# Mutations in a minibinder against an NGN domain-containing protein

The target was an NGN domain-containing protein from Bacteroidales.

Target sequence: MAIDRQKTETVHWHAVFTASRAEKKVRDRLEELGVECFLPVQTVLRQWTYRKSRVVVPVIAGLVFVRVGRQEQVKVLQTKGVVAFLRLKGEAGAAVIPDKQMEDFRFLLDFSEEAVEMTNENIKAGDLVRVVKGSLRGMEGELIRHKGVTKVLVRIDMLGCAMVNIPASFVEKLNK

Starting binder: DPVKILEVFEILARIYGGDYRIVADLLYGIFGVKFTVDQIRYMANAYFLAVSFVEERGLTEEYEEFKEKWKEAQ

Co-folded model of the target and the binder:
């Protein structure tokens, strides 16, 4: 009775490593199998000779995120192009990324007009803020100063931080 | 599988850079294979040296195609 309530079907976000340059194909295959997944991409402007063009690029090369329970993990791992789950040393299972972090990361990618920057730097906690102006209005995150520039940051467990330049006037502190 | 280990190593090296202990710990967690920090440092230095040369010469696409054929032959 109590064991059944610990349900192995509880779903979590996990990161999977893909074969080189197979991220989109892996995402497509997982979607065909009914697996909820997310491939983080962003559109950037590239300077080609005398013109700019829009290019969709992976934010984290070689990673696709999946939202699955333990039973589905076998199906994911057996999918062509999937190499391995991200797993921490000494832990029995695939690393879990909190739903809130994935929601914030996806929001940042969907609405940022600036390029989203990923870093594995150990960044000190900043003030908790809410964005009140601009395309990221409604987003919550940490306000930091990084390389002389004010940025709003969200954290993604085990993978680091996603951040974007933001004017300090666009945010308000959440605690006083 | 050495090819899978190589693929994950390259991704981790790009994400974690000079944090060789983190890369070693993650490879152990994923594959059960132990690398020393010095082994990871050597592998990362060799990898980034090669990638830097390829990028400087504008050969990245050709290199990636060659690498895929090499992996298939393993």

All structures and effects described here are computed predictions, and none was confirmed by experiment.

1. Y28E replaced a tyrosine in binder helix 2 that rested against target K89. Predicted binding was improved, and this mutant became the parent, the design on which further mutations were made. The glutamate kept the contact and added a salt bridge to K89, so a complementary charge beside the lysine probably explained the gain.

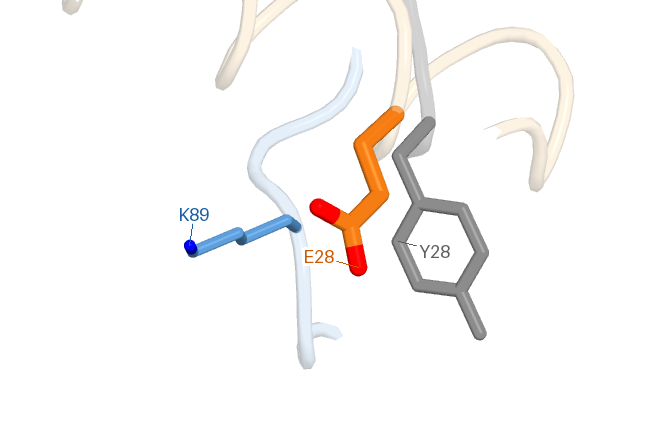
Y28E beside target K89, with the old side chain in gray, the new one in orange and the target in blue. Dashes in these pictures mark polar contacts in a single prediction; the text counts only contacts that most of the models share.

2. I22R/V54A changed residues in helices 2 and 3, neither of which had a persistent contact with the target. The mutant was expected to be a stronger binder and was carried forward. R22 only grazed target N120, and A54 stayed off the interface. Elsewhere, binder E68 gained a salt bridge to target R21, and binder E7 recovered a hydrogen bond to the backbone of target S20. The benefit may have been indirect and could not be assigned to either mutation.

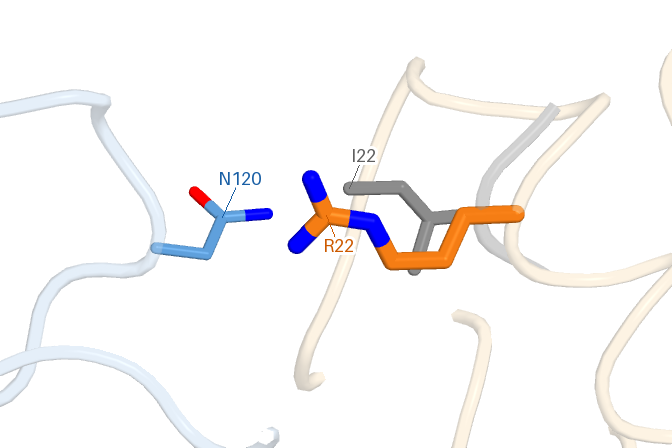
I22R shown with target N120.

3. I11Y put an aromatic ring in helix 1, where the isoleucine lay against target F17 and G62. Predicted binding was greatly reduced, and the parent was kept. The tyrosine retained both contacts and also reached target A61, while binder E68 traded its salt bridge with target R21 for a hydrogen bond to target S20. The ring was probably too large to fit without shifting the binder.

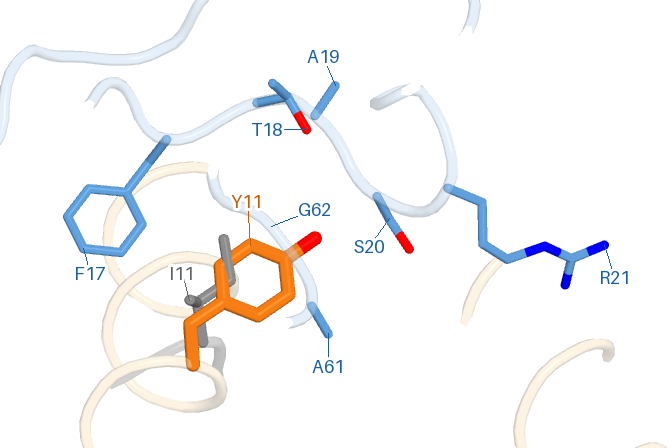
I11Y among target F17, S20, R21, A61 and G62.

4. I15L altered a helix 1 residue whose side chain touched target I60 and whose backbone formed a hydrogen bond with target N120. Predicted binding was essentially unchanged, so the mutation was not retained. Leucine made both interactions, although the salt bridge between binder E28 and target K89 was lost. The site appeared to accept either branching pattern in a hydrophobic side chain of this size.

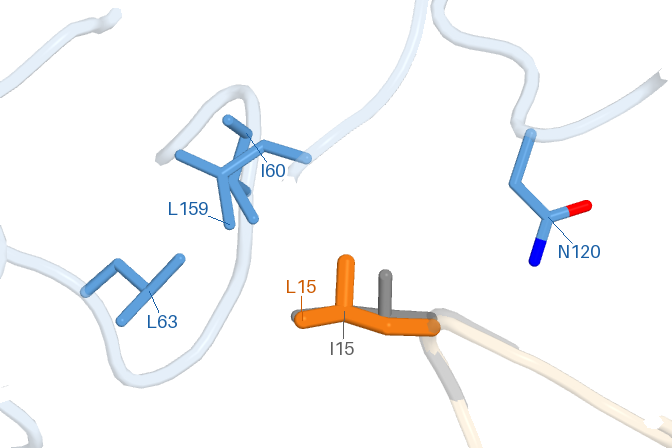
I15L with target I60, L63, N120 and L159.

5. V8L enlarged a helix 1 valine seated against target F17 and V83. This mutant was expected to be a much weaker binder and was set aside. The leucine contacted only F17, and the bonds from binder E7 to target S20 and from binder E68 to target R21 disappeared. In a closely fitted site, one extra carbon may have been enough to displace the helix.

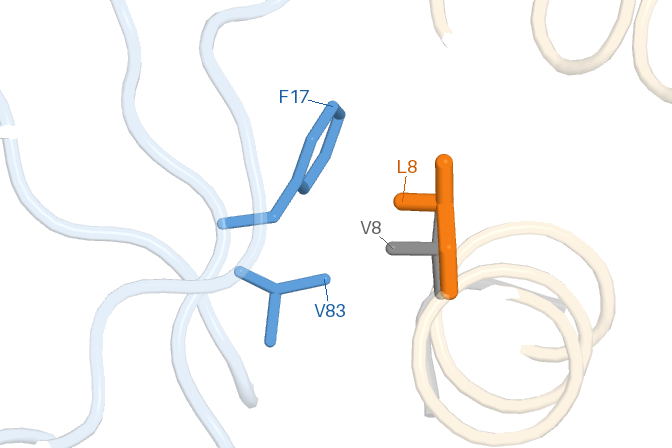
V8L next to target F17 and V83.

6. I15A/F31I shortened the side chain that met target I60 and replaced a helix 2 phenylalanine with no regular target contact. Predicted binding was sharply reduced, and the parent stood. The binder could not be placed reliably on the target, leaving no new contacts to interpret. Lost hydrophobic surface at position 15 or disturbed packing within the binder at position 31 could have been responsible.

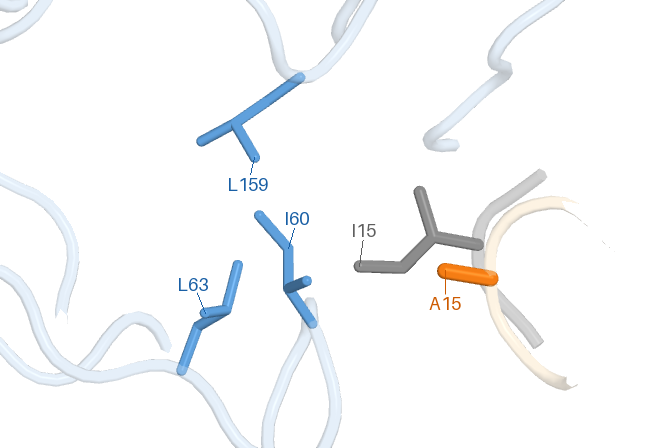
I15A shown with target I60, L63 and L159.

7. K4L/E7Q/L26K changed residues in helices 1 and 2. Binder K4 had leaned on target V83, E7 had touched target A19 and bonded to the S20 backbone, and L26 had brushed target L86, R87 and L88. A far weaker binder was predicted, and the mutations were dropped. No dependable binding arrangement emerged. A lysine near target R87 and K89 might have been repelled, but its effect could not be separated from those of the other mutations.

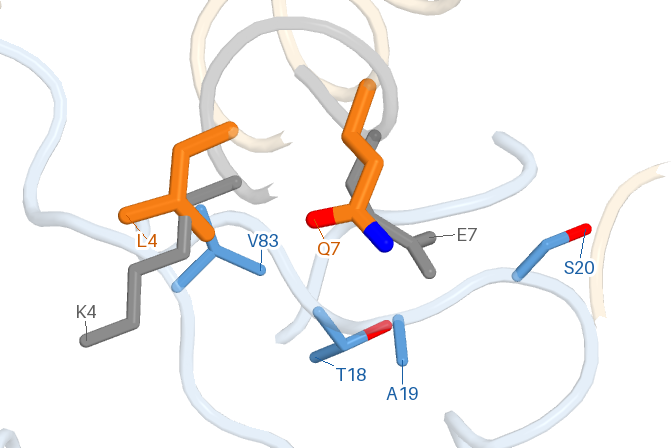
E7Q and K4L with target T18, A19, S20 and V83.

8. V8L/R22L/D25G altered the valine against target F17 and V83, the arginine skimming target N120, and an aspartate that formed a salt bridge with target K89. Predicted binding was greatly reduced, leaving the parent in place. L8 reached both of the valine's partners this time, while L22 and G25 made only faint contact with target L88 and K89, respectively. Binder I15 and I30 gained contacts, but K4, E7 and Y16 lost some. V8L alone had already caused a large predicted loss, so crowding at position 8 was a plausible cause, perhaps compounded by the missing salt bridge.

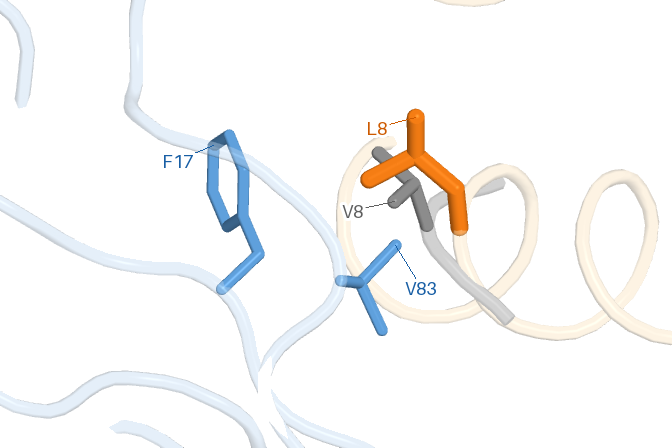
V8L, from the triple mutant, with target F17 and V83.

9. K4Q/I11T/E72D replaced the lysine on target V83, the isoleucine on target F17 and G62, and a helix 4 glutamate outside the interface. Predicted binding stayed about the same, and the parent was retained. Q4 and T11 preserved the old contacts, T11 also met target L63, and binder E68 settled against target R21. Threonine is compact and branched like isoleucine, which may explain why it fitted where tyrosine had not.

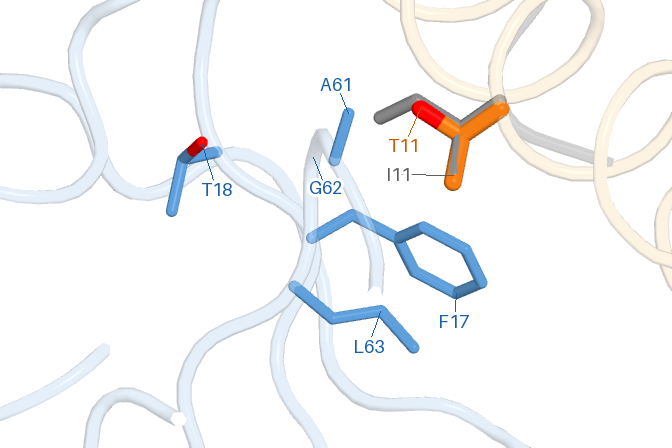
I11T among target F17, T18, A61, G62 and L63.

10. G17P/Y42S/E65D changed a loop glycine lightly touching target N120, a helix 3 tyrosine with no lasting target contact, and a helix 4 glutamate just within reach of target R21. Predicted binding was improved, making this mutant the new parent. D65 formed a salt bridge with R21, and binder E64 added a backbone hydrogen bond to the same arginine. P17 still only grazed N120, and S42 remained off the interface. The shorter acid may have been better placed, and proline may have stiffened the loop, but no mutation was tested alone.

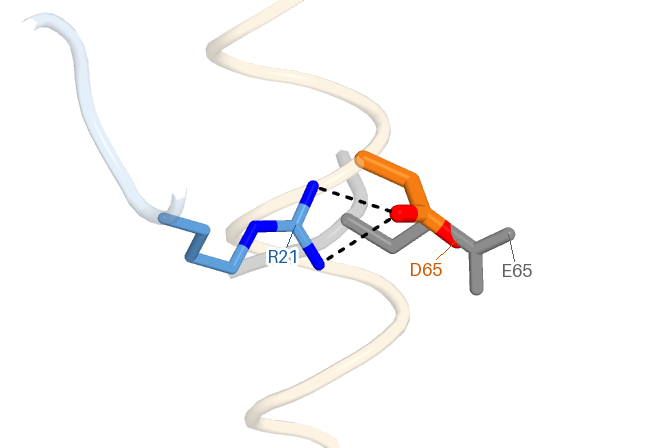
E65D beside target R21.

11. I11F/K71N substituted the isoleucine against target F17 and G62 and a helix 4 lysine in marginal contact with target S20. The mutant was expected to bind much more weakly and was not kept. F11 touched target F17, I60, A61 and L63 but not G62, binder I15 lost its contact with I60, and N71 had no stable partner. As with tyrosine, an aromatic ring at position 11 seemed to crowd the site.

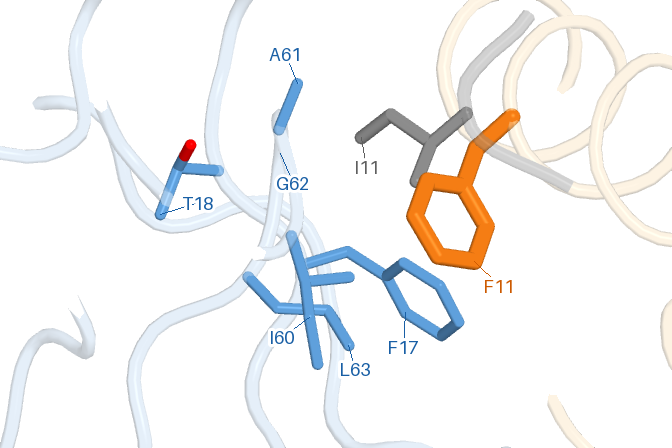
I11F with target F17, I60, A61, G62 and L63.

12. E7I/I11T/L26A changed the glutamate that contacted target A19, V83 and the S20 backbone, the isoleucine on target F17 and G62, and the leucine bordering target L86 to L88. Predicted binding showed no clear change, so the parent remained. I7 kept the A19 and V83 contacts without the hydrogen bond, T11 added target L63, and A26 brushed target R87. Backbone hydrogen bonds from binder I15 to target N120 and from binder E64 to target R21 were also lost. These bonds were perhaps dispensable, or offset by nonpolar contact.

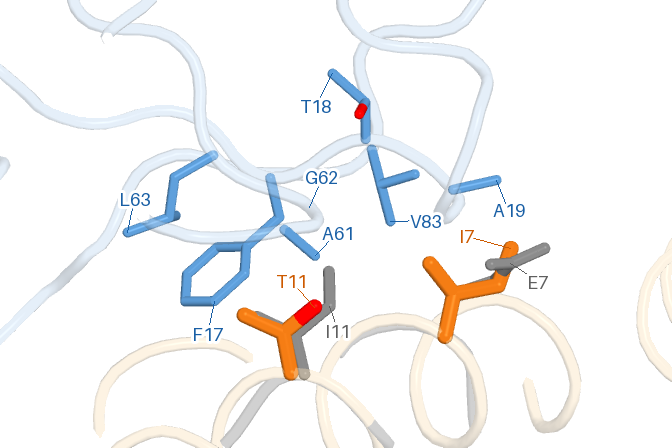
I11T and E7I with target F17, A19, G62, L63 and V83.

13. G29Y added a large side chain in helix 2, where glycine had made glancing contact with target R87, L88 and K89. Predicted binding was reduced, and the mutation was discarded. The tyrosine pressed against all three residues and made a backbone hydrogen bond to R87, but binder D25 and E28 both lost their salt bridges to K89. The ring probably cost more in charge pairing than it returned in packing.

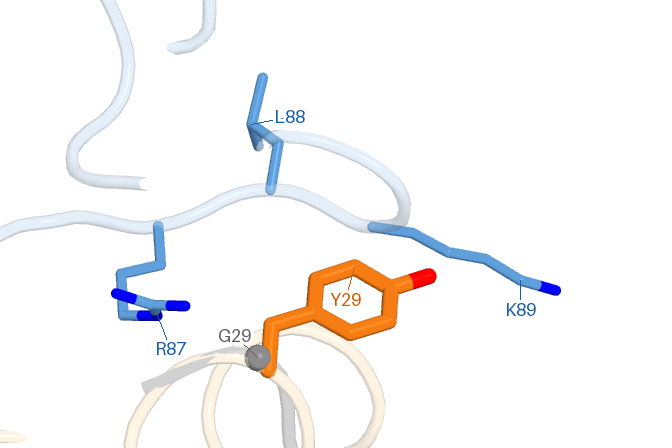
G29Y alongside target R87, L88 and K89.

14. E7Q/I11T/G29A replaced the glutamate at target A19, S20 and V83, the isoleucine at target F17 and G62, and the glycine near target R87 to K89. With predicted binding effectively unchanged, the parent was kept. Q7 touched only A19, and T11 again added target L63. A29 made the same contacts as the tyrosine had, yet the salt bridges to K89 survived, although binder E28 lay less closely against it. A methyl group was apparently small enough to leave the charges paired.

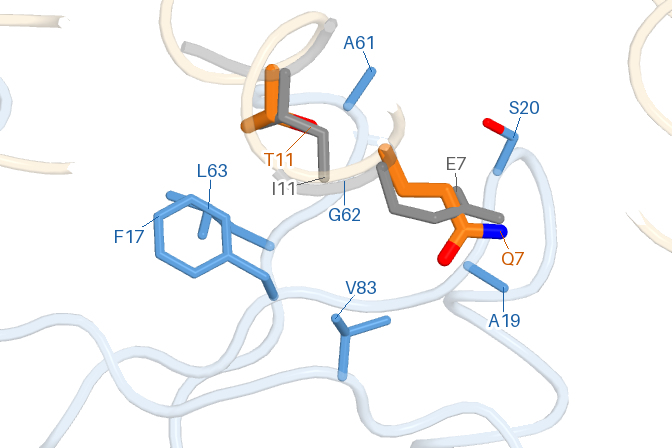
I11T and E7Q with target F17, A19, S20, G62, L63 and V83.

15. Y16Q/G29W replaced a loop tyrosine hydrogen-bonded to the backbone of target M158, along with the glycine beside target R87 to K89. A much weaker binder was expected, and neither mutation was adopted. The modelled complex was too uncertain to assign contacts. Excess bulk at position 29 would be consistent with G29Y, although removing Y16 may also have mattered.

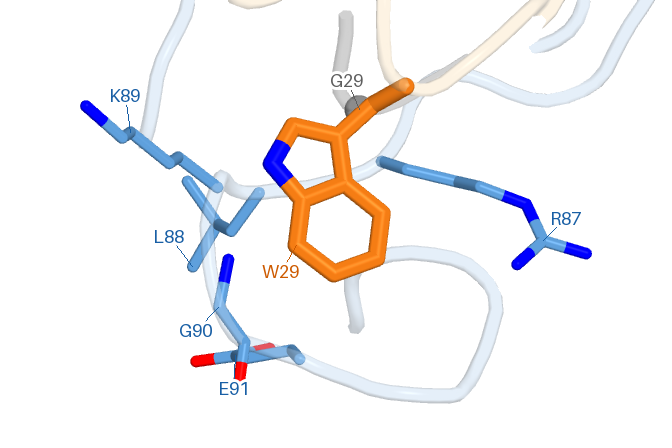
G29W shown with target R87, L88, K89, G90 and E91.

The best design overall was mutant 10, which carried G17P/I22R/Y28E/Y42S/V54A/E65D relative to the start. Its predicted binding was greatly improved over that of the starting binder, and its interface was modelled with confidence.

Final binder: DPVKILEVFEILARIYPGDYRRVADLLEGIFGVKFTVDQIRSMANAYFLAVSFAEERGLTEEYEDFKEKWKEAQ

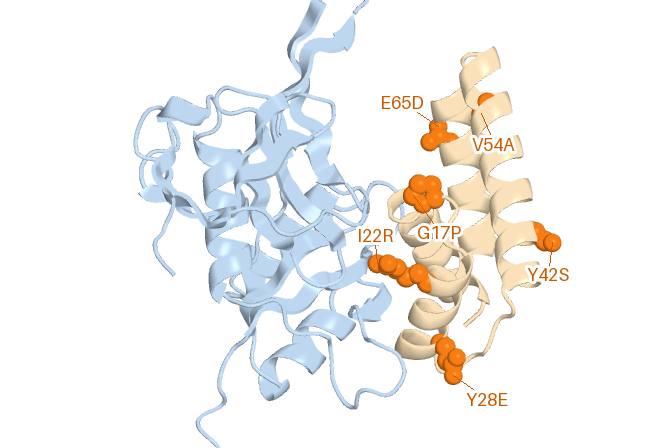
The final complex, with the target in pale blue, the binder in pale orange and side chains that differ from the start as orange spheres.

The predictions favored a closely fitted hydrophobic center with acidic residues on its flanks. Binder V8, I11, L12 and I30 gathered around target F17, while binder I15 covered target I60 and L63. Position 8 did better with valine than leucine, position 11 took isoleucine or, in combined mutants, threonine, and position 15 accepted isoleucine or leucine. On the flanks, binder D25 and E28 paired with target K89, and binder E64, D65 and E68 engaged target R21. Binder Y16 bonded to the backbone of target M158 but was never changed alone, and positions 4 and 7 tolerated substitution in some combinations. For this target, the predictions favored keeping acids beside K89 and R21 and glycine or alanine at binder position 29, while avoiding extra bulk at position 8 and aromatic rings at positions 11 and 29, even where those rings added contacts.